The target is a DUF945 domain-containing protein from Pseudoalteromonas.

Target sequence: MNKSTLAVAVVVLAGAGYVGANYYVNEQVKQEITKQIENFEQDSGLTVSFANSSVDLFTRGVEITDLTISQVDENIPIFTIEKLNIVGYEQDKISPYTELDLVGLKLAKEAEEFTQGMSPELVNATYHLNTSLAYDEASGASEFTFASSAEGIAKSSFNAALGNSKALMDASLAASKIQSDTPNLEQELQVQSQMMAAMQSLELKSLAVNIDNAGSLPQLLESEIAQQGMSKADFQAIVAQQLQMMMLPAEIQTAVNDFANGMESLSISVSIPQSQSMMALGQQLSMAMAQNPETLSELIEINASGK

Starting binder sequence: MGKLQRLLKRHREAMRELKRFIDREVEEFVQKHAPDDEEFRKVAEFLGSKVHEAIKLITLGALLHFYFGYGHN

Co-folded model of the target and the binder:
């Protein structure tokens, strides 16, 4: 993912800077959406306009349509979004399910400065982005997902199932409630301590990454390889060398190499059956890889395929 | 500085402190189990780096979800 594409995704998530799903009437929601947009514009140096907004009180969802994000000084459009859906956000408590869905993102023709180095197919593509966070308070389990697609080109997704995540949810809520520009040292130290403790205790139950061709992914990848003066065989050799240097498990290396050849799909999933912190898992994996490689299958289960 | 920028700055600071913690834990772990084994050190440092990156991604994702839910109050 190039730097400009990542920046756009971050700006869109923040630019949706949504007023919580607890708003109860369209006029009050418009006022709060406007306020959040103004805060985002202040934070980013961008301007945001939109055609309409609406609220679904049953689902706690908000829909904003026909957004345009522009540079503040020149009012030069950077991108447009057909629809932004925000579901399940709470103002003062941990939501059991939150989702942000961005439909129909397109880079503006005027945004040539931000599209330099991108292939014309990617510049003209329509993108969709989705992220969700599910949290079960009783068990402390949570699931984070992120999915993106470029219509007619490719889809990708990332999923993480987590355990012992209450500390992370509490720390995240506490951090989000800090509203003062003037630092309160005691509050700041408390939130920092909470976040550190949460990070050290977080458990990973599973991780999954998927990439799928949705039409022209192979043609796009082959074009990029050719632009670098390489053959496909040269590219595949470089990929294989990099995978060996990264000490990745053989199943993952095979899957990635197969994907580099077929350019159709990549699926990697890892399951961790025992409850433990990510720090403890890393140490156990280190011991197993160095001393007891037969025990690796007790620590992680890997399923990987590529084509 | 806006609220989102302050939140991202705090996250960067926390991740920097976590990196120092992880680096200490990896060094102590290597010294305890295999101080002269270069391959073990490489594996332990690699996995420590990946734990740090995974925690960074996951916790940033969670923090942004809460920002959108609370950022207007």
């Amino acid at each position: 993912m190039n730097k400009s594409t990542l920046a756009v995704a971050v700006v869109v998530l923040a630019g949706a800077g949504y007023v919580g799903a607890n708003y109860y009437v369209n006029e009050q929601v418009k006022q709060e959406i406007t306020k959040q947009i103004e805060n985002f514009e202040q934070d980013s140096g961008l301007t945001v306009s939109f055609a309409n907004s609406s609220v679904d009180l049953f689902t706690r969802g908000v829909e904003i349509t026909d957004l345009t994000i522009s540079q503040v000084d020149e009012n030069i459009p950077i991108f447009t979004i057909e629809k932004l859906n925000i579901v399940g956000y709470e103002q003062d408590k941990i939501s059991p399910y939150t989702e942000l869905d961005l439909v129909g993102l397109k880079l503006a023709k005027e945004a040539e400065e931000f599209t330099q180095g991108m292939s014309p197919e990617l510049v003209n593509a329509t993108y969709h982005l989705n992220t969700s966070l599910a949290y079960d308070e009783a068990s402390g389990a949570s699931e984070f997902t992120f999915a993106s697609s470029a219509e007619g080109i490719a889809k990708s997704s990332f999923n993480a199932a987590l355990g012992n995540s209450k500390a992370l949810m509490d720390a995240s809520l506490a951090a989000s409630k800090i509203q003062s520009d003037t630092p309160n040292l005691e509050q700041e130290l408390q939130v920092q301590s909470q976040m550190m403790a949460a990070m050290q205790s977080l458990e990973l139950k599973s991780l999954a990454v998927n990439i799928d061709n949705a039409g022209s992914l192979p043609q796009l990848l082959e074009s990029e390889i050719a632009q670098q003066g390489m053959s496909k065989a040269d590219f595949q050799a470089i990929v294989a060398q990099q995978l060996q240097m990264m000490m990745l498990p053989a199943e993952i290396q095979t899957a990635v190499n197969d994907f580099a050849n077929g350019m159709e799909s990549l699926s990697i999933s890892v399951s961790i059956p025992q409850s433990q912190s990510m720090m403890a898992l890393g140490q156990q994996l280190s011991m197993a890889m160095a001393q007891n490689p037969e025990t690796l299958s007790e620590l992680i289960e890997i399923n990987a395929s590529g084509k | 500085m806006g609220k989102l920028q302050r939140l991202l700055k705090r996250h960067r600071e926390a991740m920097r402190e976590l990196k120092r913690f992880i680096d200490r834990e990896v060094e102590e772990f290597v010294q305890k189990h295999a101080p002269d084994d270069e391959e073990f050190r490489k594996v332990a440092e690699f996995l420590g780096s990946k734990v740090h990156e995974a925690i960074k991604l996951i916790t940033l994702g969670a923090l942004l979800h809460f920002y959108f839910g609370y950022g207007h109050n």

Every structure here is computed, and so is every verdict on whether a change strengthens, weakens or preserves binding; none is measured.

We begin with T59A, and its predicted effect on binding, judged against the starting design, is a large reduction. In the binder's second helix, T59 rests against the target's L168 and M199. With alanine there, the model cannot settle on a reliable arrangement of the two proteins, so we have no new contacts to inspect. Threonine's branched side chain may fill a space that alanine leaves open. The starting design remains the parent, the best design so far, on which the next variant is built.

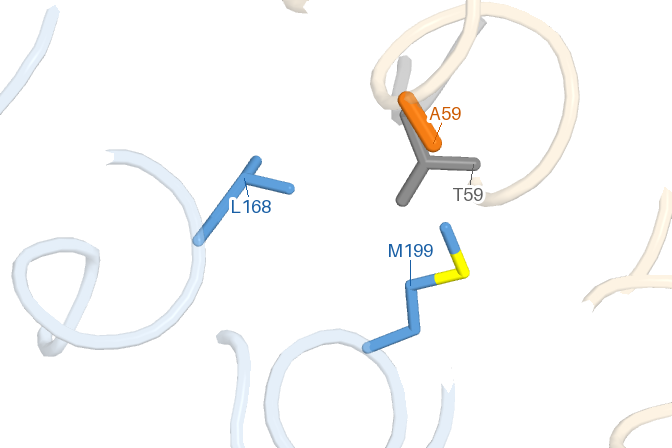
T59A beside the target's L168 and M199, with the old side chain in gray, the new one in orange and target residues in blue. The close-ups each come from a single predicted structure, whose polar contacts are dashed; the text follows the consensus of the predictions, so the two can differ.

Next is F68V on the binder, and predicted binding goes up relative to the parent. Near the end of the second helix, the phenylalanine touches the target's L13, whereas the valine meets its Y89. Elsewhere, binder E17 gains a hydrogen bond to target Q192, and binder V43 reaches target M247. Perhaps a compact hydrophobic group lets the whole binder seat more comfortably than the ring does. This variant becomes the parent.

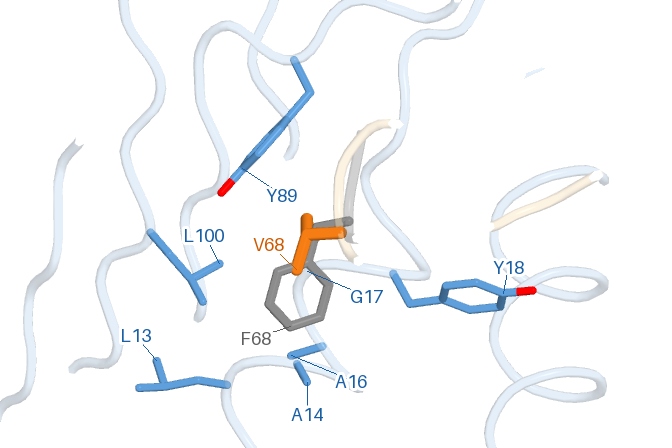
F68V among target residues including L13, Y89 and L100.

Our model estimates that I22M boosts binding. This position, in the first helix, lies against the target's M279 both before and after. Methionine is longer and more flexible than isoleucine and may adapt better to that neighbor, though the unchanged partner leaves the reason uncertain. Farther off, binder Q5 gains a hydrogen bond to the backbone of target D43 and binder A14 touches target M195, while the new bond from E17 disappears. We carry I22M forward alongside F68V.

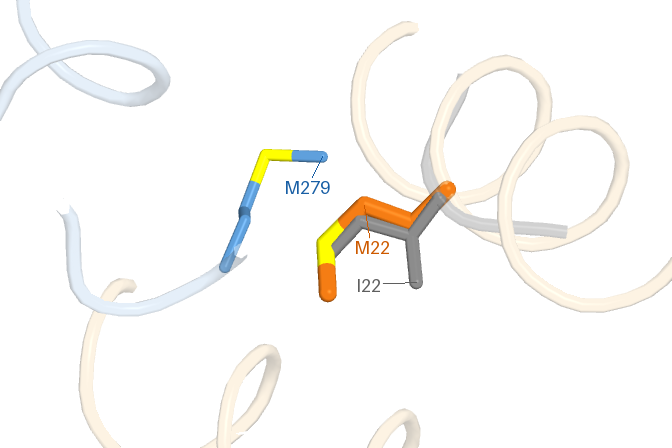
I22M next to the target's M279.

According to the prediction, F66H makes the binder much worse at holding the target. From the second helix, F66 spans the target's I94, S172, L173 and S176. Histidine keeps only S172, to which it forms a hydrogen bond, and several contacts from the first helix also vanish. A smaller, polar ring apparently cannot replace the broad nonpolar face that suits isoleucine and leucine. We keep F66.

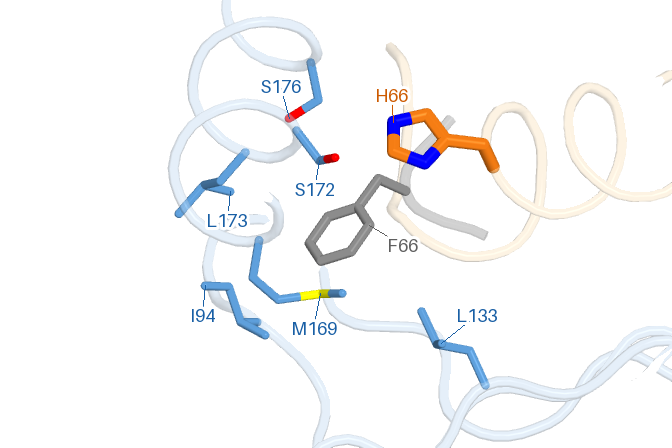
F66H with the target's I94, L133, M169, S172, L173 and S176.

Against this target, F21Y is expected to make for an essentially unchanged binder. Either ring, projecting from the first helix, lies against the target's Q200 and M279, and the added hydroxyl finds no hydrogen-bond partner there. Some contacts drop away elsewhere, including those of binder I58 with target F158 and A160, at no evident net cost. The parent stays as it is.

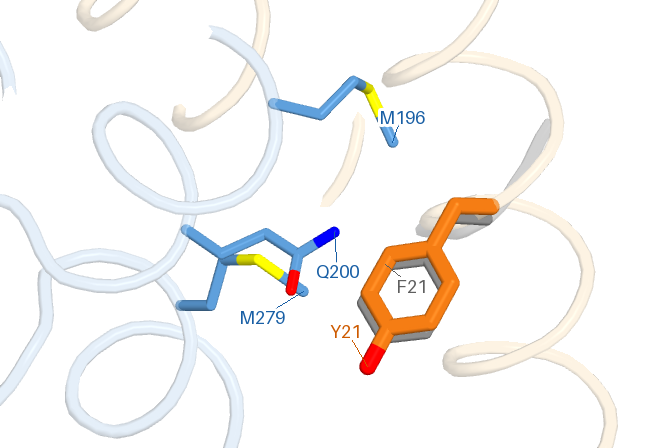
F21Y near the target's M196, Q200 and M279.

With A14E, the binder is likely on par with the parent. The small alanine in the first helix sits against the target's M195 and M199, but the glutamate holds no lasting contact, and the binder shifts position. Binder Q5 trades its hydrogen bond from the backbone of target D43 to that of S44, binder F29 reaches target Q242, and binder R10 loses its salt bridge to target E188. A charge probably suits those methionines poorly, and the new placement may compensate. We leave this change behind.

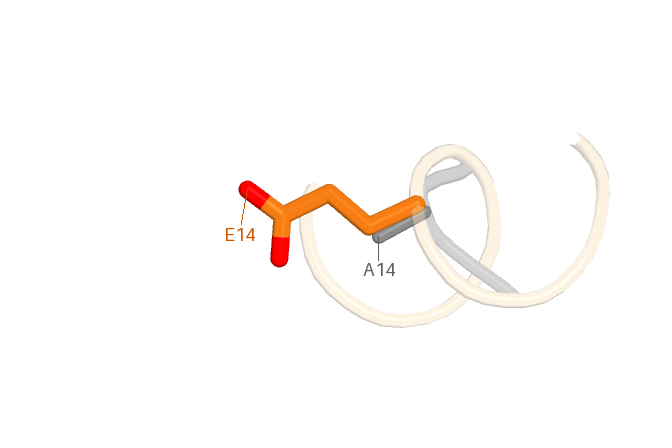
A14E, with the old binder laid onto the new pose and no target residue close enough to be drawn.

The computed effect of F29Q, judged against the parent, is a reduction in binding. Late in the first helix, F29 covers the target's Q283, S286 and M287. Glutamine makes a hydrogen bond to the backbone of Q283 and still touches that residue, but gives up the other two. The bond seems a poor exchange for a ring spread along the target's helix, so F29 stays.

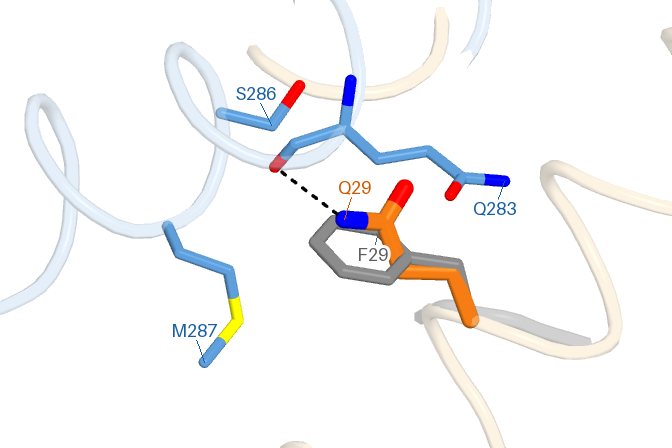
F29Q facing the target's Q283, S286 and M287.

Now take L18R on the binder, where predicted binding is flat against the parent. This leucine in the first helix contacts the target's M199 and Q200. Arginine finds no stable partner, and again the binder moves. Its F29 picks up target Q242 and M245, and its K3 bonds to the backbone of target A175, while its R6, R10 and A14 each lose a contact. As with A14E, the tie may reflect rearrangement around a charge more than acceptance of it. The parent is unchanged.

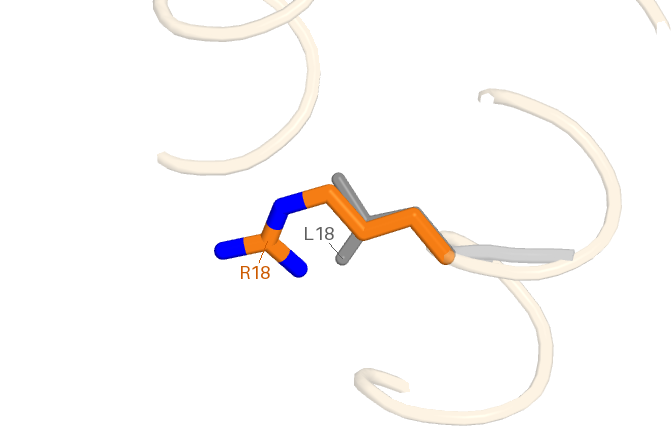
L18R, with the old binder superimposed on the new pose and no target residue near enough to show.

Our model estimates that F29A greatly diminishes binding. Where the ring reaches the target's Q283, S286 and M287, alanine maintains no contact at all. Binder K3 gains a hydrogen bond to the backbone of target S176, and binder F21 touches target M196, but these do not make up the loss. Glutamine at least held on to Q283, which may explain its milder penalty. We retain the phenylalanine.

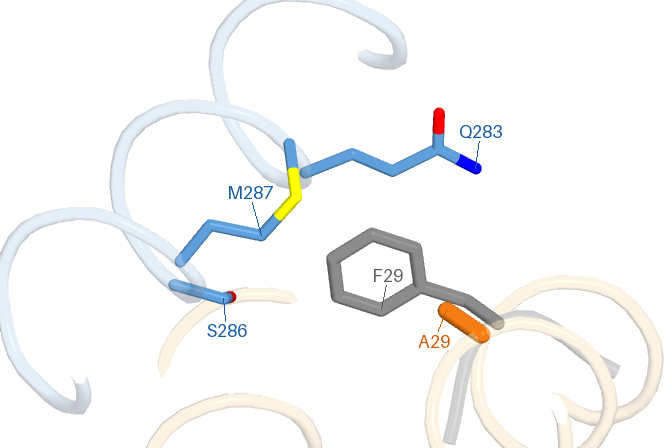
F29A opposite the target's Q283, S286 and M287.

The prediction for K42Y is a binder no better or worse at holding the target. K42, in the second helix, has no persistent target contact, and tyrosine adds a hydrogen bond to the backbone of target M245. If that bond lies at the exposed rim of the interface, it may do little more than replace one with water. The change is not carried forward.

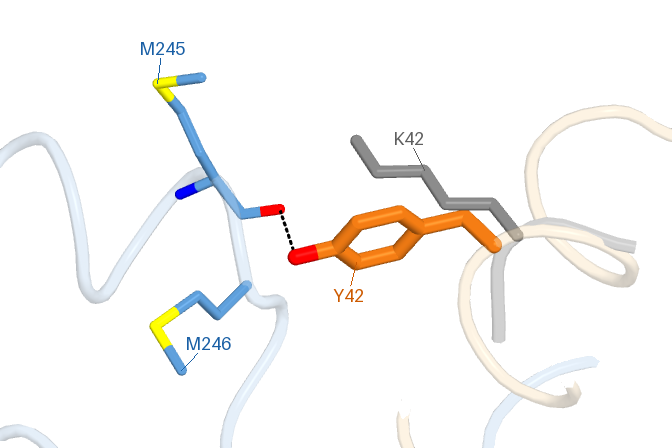
K42Y near the target's M245 and M246.

Against the target, F66L makes for a much worse binder in the model. Leucine touches the target's M169 and S172 but loses the ring's contacts with I94, L173 and S176. Next door, binder H65 loses its hydrogen bond to target T98. Since leucine is nonpolar, polarity alone cannot explain both results at this position. The size and flat shape of phenylalanine seem to matter, and it stays in the parent.

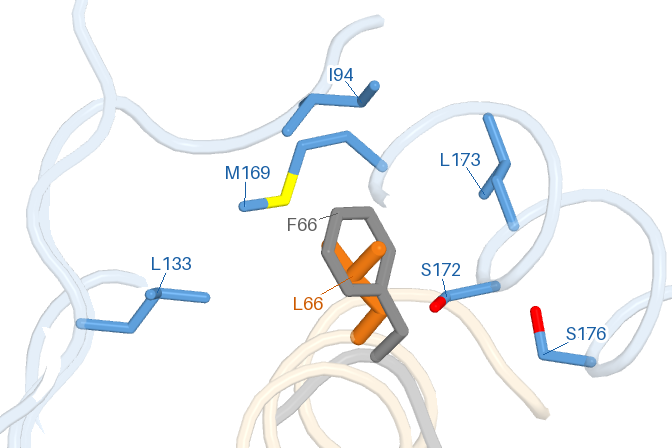
F66L surrounded by the target's I94, L133, M169, S172, L173 and S176.

F29Y likely gives a poorer binder than the parent. Like glutamine, tyrosine touches target Q283 and bonds to its backbone, while losing S286 and M287. Elsewhere, binder L7 gains target A175, and binder A14 loses target M195. So an aromatic ring is not enough, and satisfying the hydroxyl may draw this one away from the surface that phenylalanine covers. Again we keep F29.

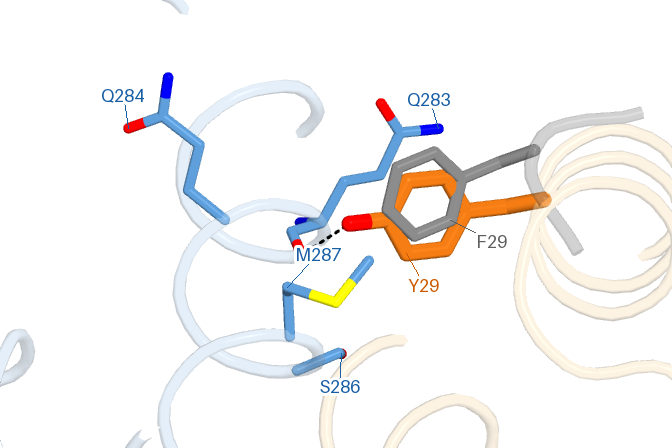
F29Y alongside the target's Q283, Q284, S286 and M287.

For A62V, the predicted effect on binding is an improvement over the parent. A62, in the second helix, only grazes the target's L133 and L168. Valine makes firm contact with L168 and reaches target F144, suggesting that its two extra carbons fill spare hydrophobic space. The first helix adjusts too, with binder K3 and R6 bonding to the backbone at target S176 and Q179, respectively. A few contacts go, including that of binder V51 with target M279. This variant is the new parent.

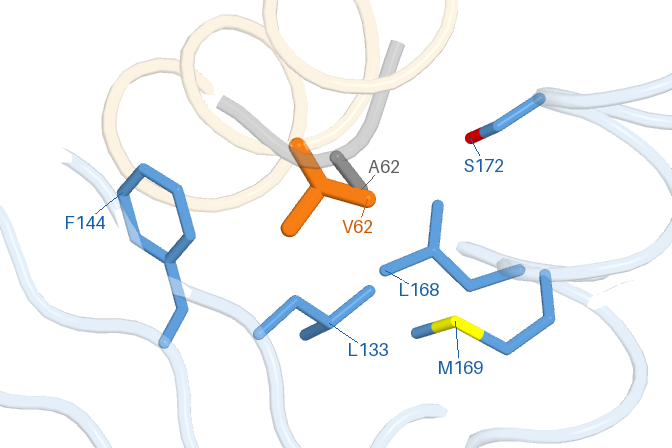
A62V with the target's L133, F144, L168, M169 and S172.

With F40M on the binder, computed binding stays about level with the parent. F40, early in the second helix, lies against the target's M287 and A290. Methionine preserves both and adds target S286 and Q291. A flexible nonpolar chain seems to serve as well as the ring here, although touching more residues brings no clear advantage. The parent keeps F40.

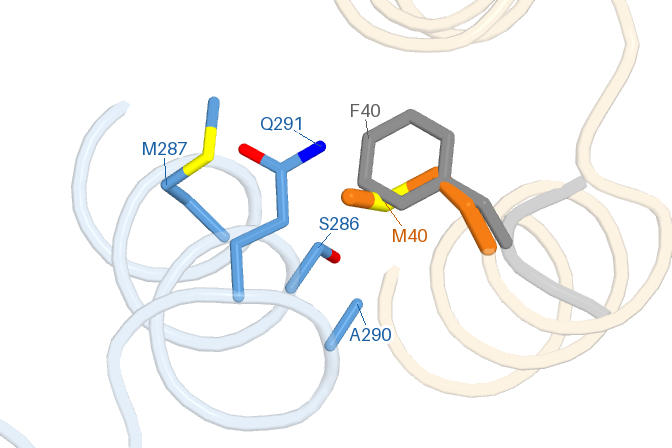
F40M beside the target's S286, M287, A290 and Q291.

The best design overall therefore carries I22M+A62V+F68V. It is predicted to bind far better than the starting design, and its modelled interface is a confident one.

Final binder sequence: MGKLQRLLKRHREAMRELKRFMDREVEEFVQKHAPDDEEFRKVAEFLGSKVHEAIKLITLGVLLHFYVGYGHN

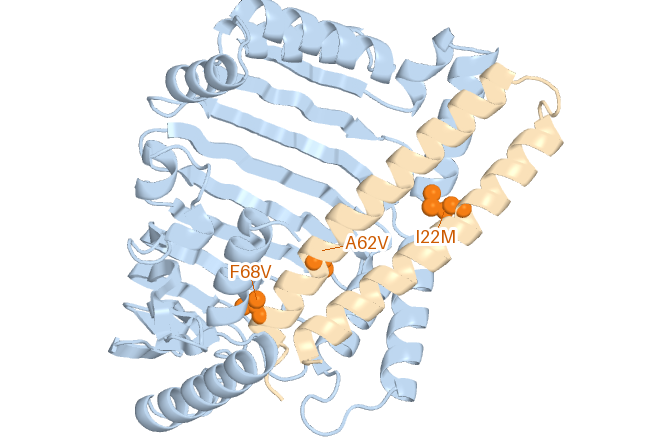
The whole final complex, with the target in pale blue, the binder in pale orange and the side chains that differ from the start as orange spheres.

So what does this target want? The predictions favor two helices presenting well-fitted, mostly nonpolar side chains to a methionine-rich surface. The most sensitive binder positions tested are 29, with phenylalanine across target Q283, S286 and M287; 66, with phenylalanine against target I94, S172 and L173; and 59, where threonine against target L168 and M199 does far better than alanine. They also favor methionine at binder position 22 beside target M279, valine at 62 against target F144 and L168, and valine over phenylalanine at 68. In the final model, binder H65 adds hydrogen bonds to target Y89, T98 and T131, and binder R6 and R10 form salt bridges with target E188, though none of these positions was varied.

Binder positions 21, 40 and 42 tolerate the alternatives tried, while charges at 14 or 18 shift the binder with no predicted gain. What the predictions advise against is shrinking the side chains at 29, 59 and 66, or giving up broad nonpolar contact for a single hydrogen bond.